Engineer: The surface this binder covers is a mostly helical face of a BTB domain-containing protein from Agaricus bisporus, with hydrophobic patches among charged side chains.

The target sequence is: MANTHRHELYYIPAGDLHLQFGQTLFRIHSQFFLRESAYWRDRIAGLNQEGLDEHAPLLIEGVEAEDFARFLWIFYNPRIGNYNTSLGNWETILRLATHWDFPSVRELAVKHIDELQGA

The starting binder, a 66-residue minibinder, is: MFKYLKKSTGIRIARQAIEMLYKEKYEVKRRIEENGDDEALESLVERLEAQINYLEEELEEIERRR

Predicted starting complex, target first:
Amino acid sequence: MANTHRHELYYIPAGDLHLQFGQTLFRIHSQFFLRESAYWRDRIAGLNQEGLDEHAPLLIEGVEAEDFARFLWIFYNPRIGNYNTSLGNWETILRLATHWDFPSVRELAVKHIDELQGA
Amino acid sequence: MFKYLKKSTGIRIARQAIEMLYKEKYEVKRRIEENGDDEALESLVERLEAQINYLEEELEEIERRR
């Protein structure tokens, strides 16, 4: 609450969901999560006023803010058709997609890890 | 899903995800005990348990390869 700061890239003015990881605030579009993740559909359905504004964000524990930012890149990457990133970033993306049950993101990450390990 | 990965990579990622899911499940259960109820939180616990079971089955399959 005190001493929080907005994430430089992922505090989006039109976002409808406010999240906090450690001291970092995010503001994003919940539609990506609702469409792609059964976990997040359940989590968001259970909210009572959390995440609606900056003063009552949904607090997420156990995940580092920078790892969440690496995950968000999947949805907000401005380079159309270009999903090139490091093996370490893909492993982080796969871990979070597995934890939060994003089947399509999991499949994408596995394919890229396989390609990078096979090259 | 993890069948495309090296055995060691698949095991590491599955174990990390299972550990995170168990921690979250126990935290949600504590909230239910403290707050008395919430149909959505109970549904979330059931989902977390299903995810854990799925990943544990995946992990067993990976460990039996070779």
């Amino acid at each position: 609450m005190a001493n929080t700061h907005r994430h430089e890239l992922y505090y989006i003015p039109a976002g409808d969901l406010h999240l906090q990881f450690g001291q970092t605030l995010f503001r994003i579009h919940s539609q990506f999560f609702l469409r792609e993740s059964a976990y997040w559909r359940d989590r968001i359905a259970g909210l009572n006023q959390e995440g609606l504004d900056e003063h009552a964000p949904l607090l997420i524990e156990g995940v580092e803010a920078e790892d969440f930012a690496r995950f968000l890149w999947i949805f907000y990457n401005p380079r159309i058709g270009n999903y090139n990133t490091s093996l370490g970033n893909w492993e982080t993306i796969l871990r979070l997609a597995t934890h939060w049950d994003f089947p399509s993101v999991r499949e994408l990450a596995v394919k890229h890890i396989d390609e990078l390990q096979g090259a | 899903m993890f069948k495309y990965l090296k055995k060691s990579t698949g095991i590491r990622i599955a174990r990390q995800a299972i550990e995170m899911l168990y921690k979250e499940k126990y935290e949600v259960k504590r909230r239910i005990e403290e707050n008395g109820d919430d149909e959505a939180l109970e549904s979330l616990v059931e989902r977390l348990e299903a995810q854990i079971n799925y990943l544990e089955e995946e992990l067993e399959e990976i460990e039996r390869r070779r």

How does it sit?

Analyst: Its opening loop lies over the target's V110 and I113, its first helix runs past L94, T98 and H99, and its second reaches Y39 and D42. All structures and binding changes here are computed, not measured. Each variant is compared with the incumbent, the best design so far.

Engineer: What does R12Y do in the binder's first helix?

Analyst: It leaves predicted binding about the same. R12 forms a salt bridge with the target's E91, while tyrosine finds no lasting partner. The binder's T9 also loses its hydrogen bond to target Q117, but I13 gains contact with target R95 and T98, which may compensate.

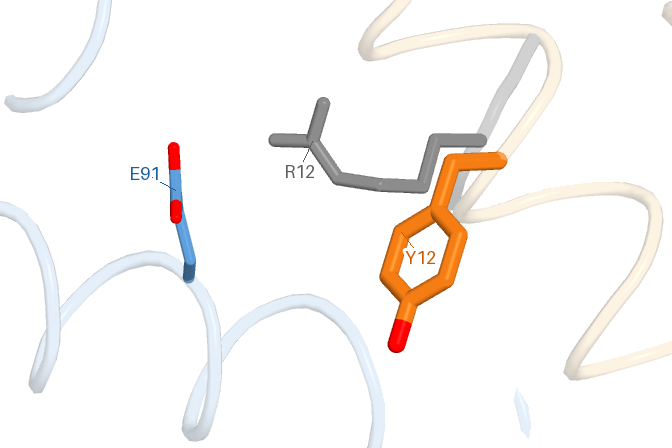
R12Y beside target E91, with the old side chain gray, the new one orange and target residues blue. The close-ups each come from a single predicted structure, whose polar contacts are dashed; only those that persist from model to model count as bonds in the text.

Engineer: And L48E, in the second helix?

Analyst: The swap is predicted to be harmless. Leucine and glutamate both rest against the target's Y39, perhaps because glutamate's carbon stem can supply enough of that contact despite its charged tip.

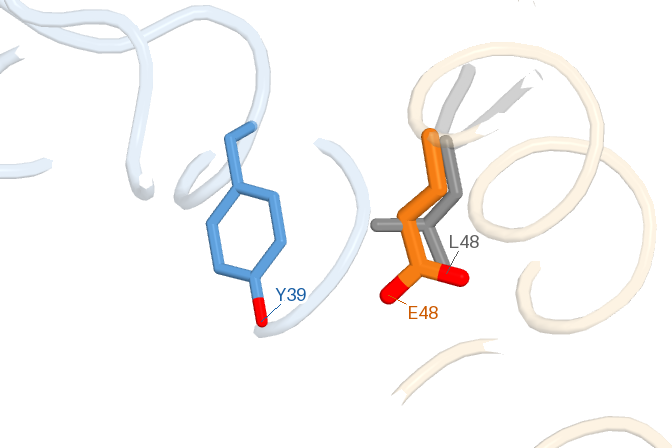
L48E next to target Y39.

Engineer: What about L48I?

Analyst: Again, predicted binding hardly moves. Isoleucine keeps the contact with target Y39, and small additions elsewhere, such as binder L44 meeting target R43, bring no evident benefit. The position seems tolerant of both shape and charge.

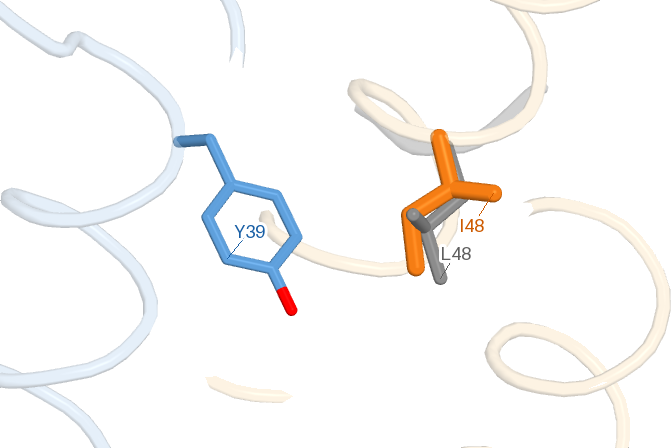
L48I next to target Y39.

Engineer: How does M20H fare in the first helix?

Analyst: It is neither a better nor a poorer predicted binder. Histidine lies against the target's R95 and H99 just as methionine does, so a polar ring can apparently stand in for the flexible hydrophobic chain.

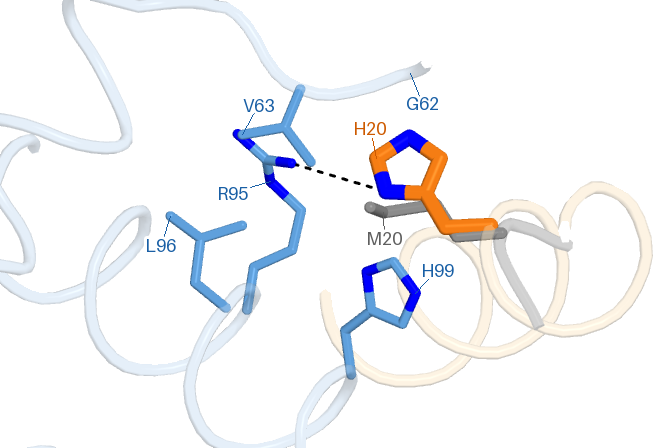
M20H among target G62, V63, R95, L96 and H99.

Engineer: R47D reverses a charge in the second helix. What follows?

Analyst: The reversal is predicted to be harmless. R47 lies along the target's A38, Y39 and D42, hydrogen bonding to the A38 backbone and forming a salt bridge with D42. Aspartate gives all that up and puts a negative charge near D42. The contacts don't explain why this is tolerated.

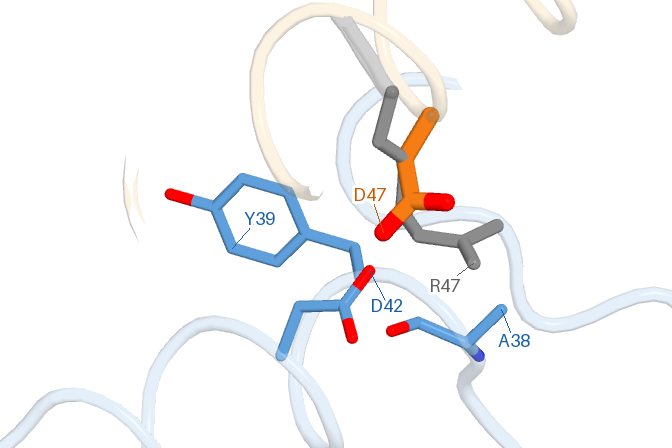
R47D with target A38, Y39 and D42.

Engineer: What happens with Y4I in the opening loop?

Analyst: Predicted binding holds steady. Tyrosine covers the target's V110, and isoleucine does so too while also touching D114. The aromatic ring and hydroxyl appear dispensable when another hydrophobic group takes over.

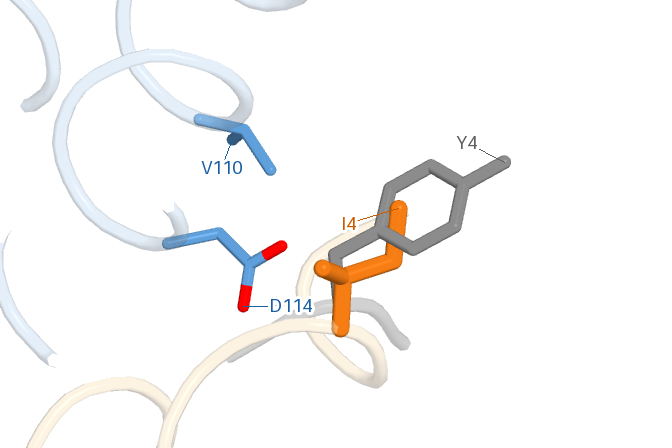
Y4I beside target V110 and D114.

Engineer: And A40Q in the second helix?

Analyst: There is no real predicted change. Alanine only grazes the target's A45 and G46. The longer glutamine settles against G46, but extra contact at this edge seems to count for little.

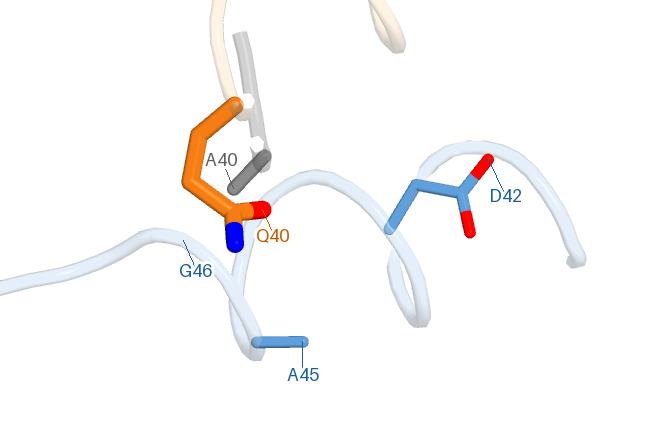
A40Q near target D42, A45 and G46.

Engineer: What does Q51S do, farther along that helix?

Analyst: It is predicted to be harmless. Glutamine just brushes the target's T98 and D101, and the shorter serine has no consistent contact. In this pose there is probably little to lose.

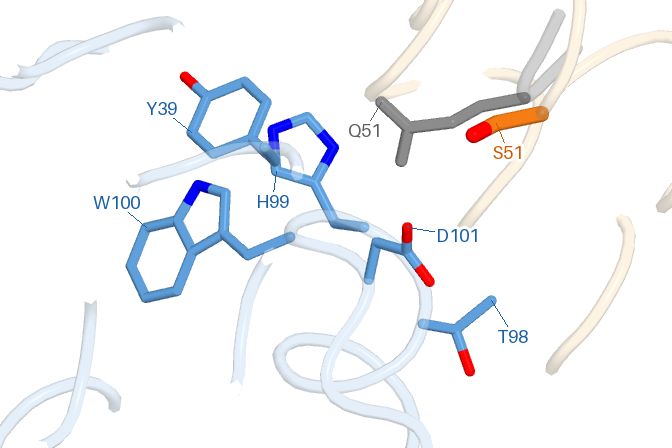
Q51S near target Y39, T98, H99, W100 and D101.

Engineer: How about the binder's S43N?

Analyst: This variant is level with the incumbent in predicted binding. Both small polar side chains only skim the target's D42. Nearby, binder A40 and L44 gain contact with target A45 and R43 respectively, to no clear effect. The starting design remains the incumbent.

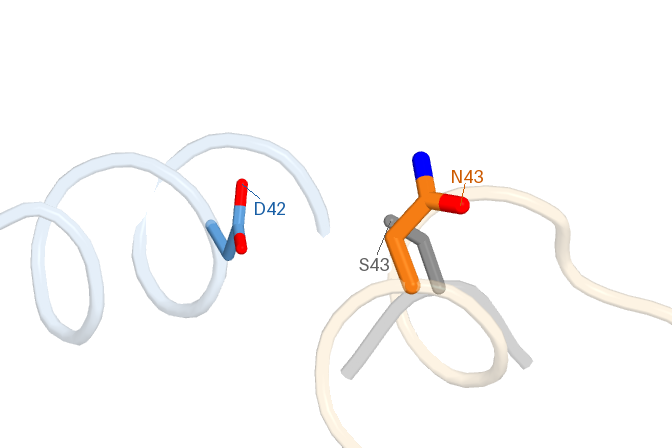
S43N beside target D42.

Engineer: What comes of E24L in the first helix?

Analyst: It is a poorer predicted binder. E24 lies against the target's Y39, hydrogen bonds to Y39 and H99, and forms a salt bridge with R43. Leucine can make none of those polar bonds, a plausible cause. The variant cannot be placed reliably on the target, so its own contacts are unknown.

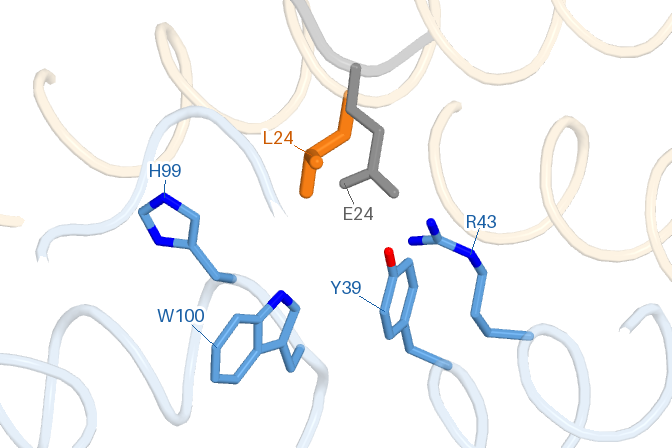
E24L with target Y39, R43, H99 and W100.

Engineer: And L5F in the opening loop?

Analyst: That swap is predicted to be harmful. Leucine nestles against the target's V110 and I113. Phenylalanine is also hydrophobic, but its broad, rigid ring may not fit there. That remains an inference, since the modelled placement becomes uncertain.

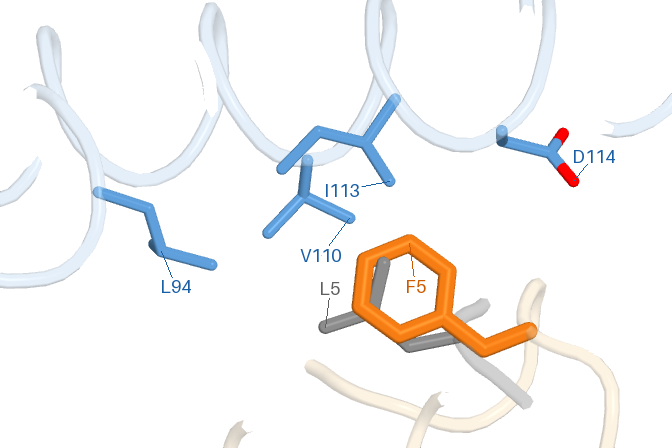
L5F among target L94, V110, I113 and D114.

Engineer: What about E24Q?

Analyst: Glutamine makes a poorer predicted binder, again without a trustworthy bound arrangement. It keeps glutamate's size and can hydrogen bond, but lacks the charge and replaces an acceptor oxygen with a donor group. Together with E24L, this suggests that the site formed by target Y39, H99 and R43 prefers a carboxylate.

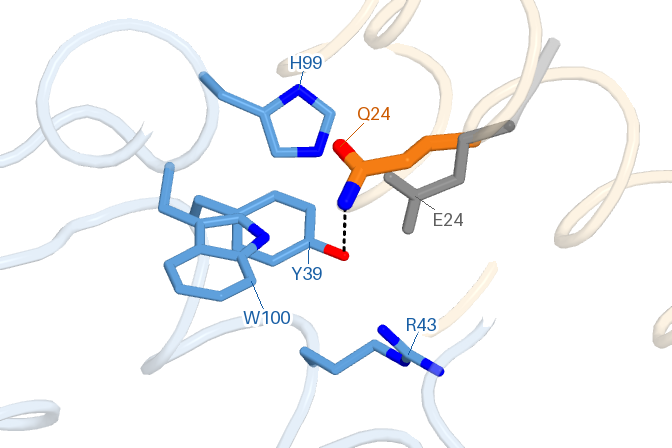
E24Q with target Y39, R43, H99 and W100.

Engineer: How does E27Y do, a turn along that helix?

Analyst: The predicted effect is negligible. E27 sits near the target's like-charged E61, and tyrosine removes that pairing while making only faint contact. Binder R47 meanwhile loses its hydrogen bond to the target's A38 backbone. Either the changes cancel or neither matters much.

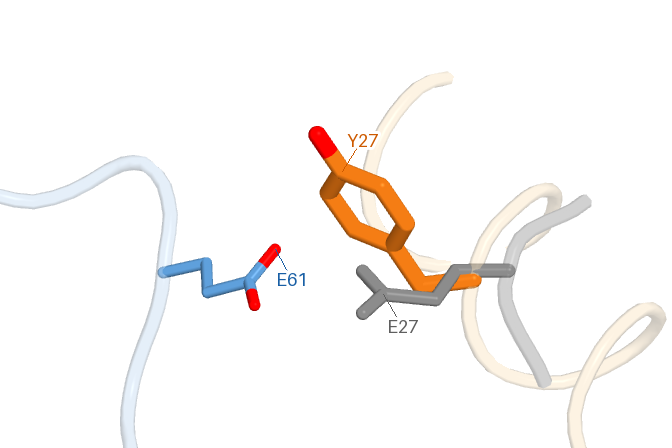
E27Y beside target E61.

Engineer: What does F2L do in the opening loop?

Analyst: It gives a better predicted binder and becomes the incumbent. Phenylalanine touches the target's L94 and T98, whereas leucine keeps only L94. Elsewhere, E58 in the binder's second helix gains a salt bridge with target R106. The smaller side chain may let the binder settle so that these charges meet, while still covering a hydrophobic spot.

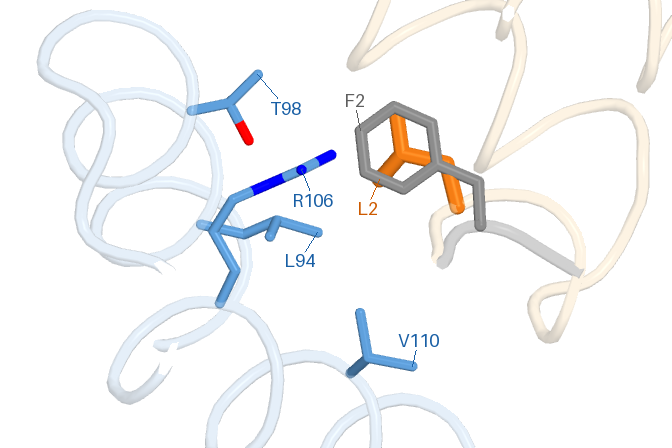
F2L among target L94, T98, R106 and V110.

Engineer: With F2L carried forward, what about T9K in the first helix?

Analyst: It is predicted to be harmful. In this incumbent, threonine only lightly touches the target's E91 and Q117. Lysine lies against both and forms a salt bridge with E91. Those gains don't account for the result, and they show that an added charge pair need not improve a design.

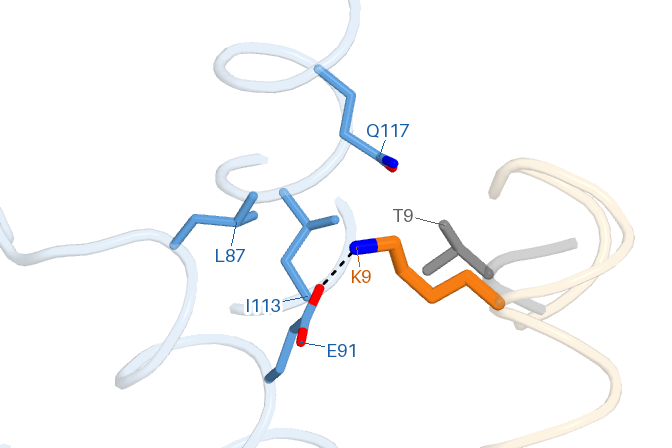
T9K with target L87, E91, I113 and Q117.

Engineer: And R47H on the same incumbent?

Analyst: Histidine gives a poorer predicted binder. Here arginine rests on the target's A38 and Y39 and pairs with D42, while histidine scarcely reaches A38 and D42. Binder M1 and E58 also lose their contacts with target R106, and binder R31 comes near the like-charged target R43. The disturbance seems to spread across the interface.

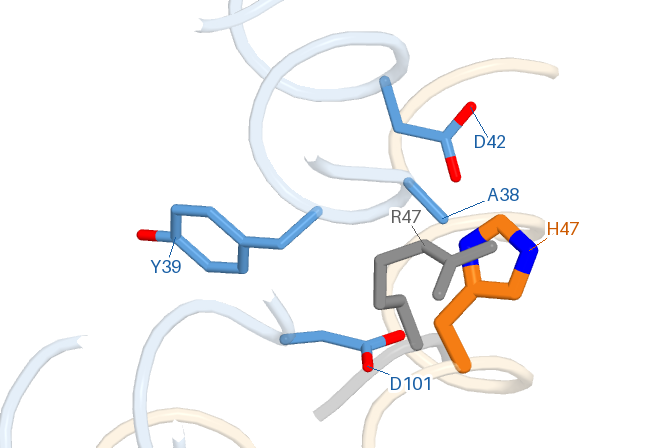
R47H with target A38, Y39, D42 and D101.

Engineer: What of R47L?

Analyst: It too is predicted to be harmful. Leucine preserves the contact with target A38 and Y39 but cannot form the salt bridge with D42, and a new hydrogen bond from binder K6 to the target's Q117 backbone doesn't make up the difference. Arginine's reach and charge may matter once F2L is present. Since R47D is tolerated in the starting design, that is no general rule.

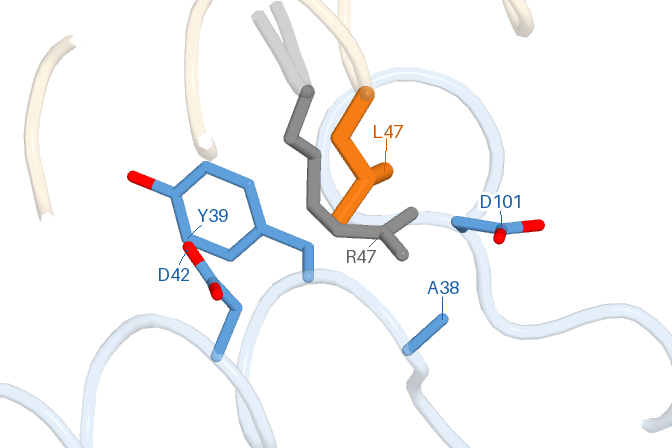
R47L with target A38, Y39, D42 and D101.

Engineer: How does L44V fare in the second helix?

Analyst: It is a far better predicted binder and takes over as the incumbent. Leucine lies against the target's Y39, while the shorter valine meets D42 instead. In the first helix, binder L21 now reaches target Y39, A17 meets H99 and I13 meets T98. Removing bulk plausibly lets that helix seat more closely. Binder E24 loses its salt bridge with target R43 but keeps its hydrogen bonds to Y39 and H99, so those may be the more important part of its role.

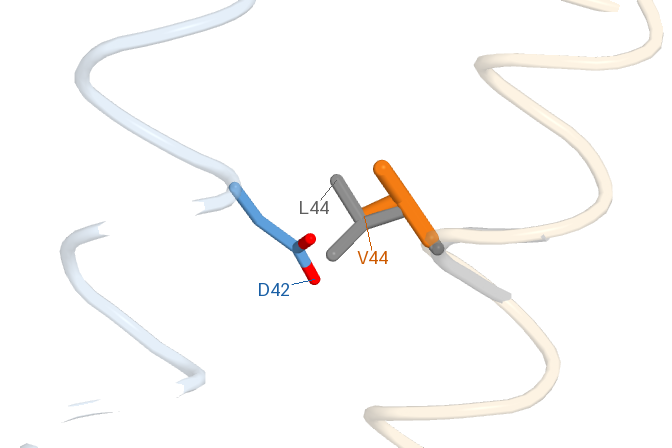
L44V beside target D42, with the old binder laid onto the new pose.

Engineer: Which design is best overall?

Analyst: The one carrying F2L+L44V, a far better predicted binder than the start, with a confidently modelled interface.

Its sequence is: MLKYLKKSTGIRIARQAIEMLYKEKYEVKRRIEENGDDEALESVVERLEAQINYLEEELEEIERRR

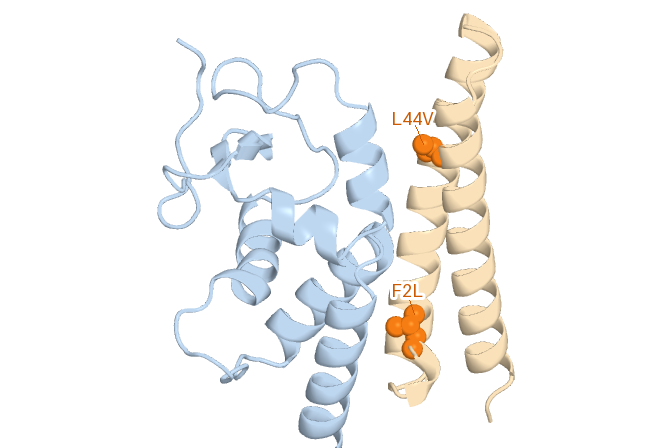
The whole final complex, with the target pale blue, the binder pale orange and side chains that differ from the start as orange spheres.

Engineer: So what does this target want from a binder?

Analyst: The predictions favor compact aliphatic side chains at the binder's opening loop: L2 against target L94, and L5 against V110 and I113. Along the first helix, binder I13, A17, M20 and L21 cover the target's L94, T98, H99 and Y39. Position 24 does best as glutamate, hydrogen bonding to target Y39 and H99.

In the second helix they favor the smaller valine at 44 and, with L2 present, arginine at 47, which pairs with target D42 and D101 in the final model. Binder E58 pairs with target R106, and Q51 now hydrogen bonds to the backbone of target T98 and H99, though neither is tested in that setting. Binder positions 4, 12, 20, 27, 40, 43 and 48 tolerate the swaps tried in the starting design.

The predictions argue against phenylalanine at binder positions 2 and 5, lysine at 9, leucine or glutamine at 24, and histidine or leucine at 47. On this surface they favor trimming a hydrophobic side chain where that lets the rest of the binder fit, rather than simply adding contacts.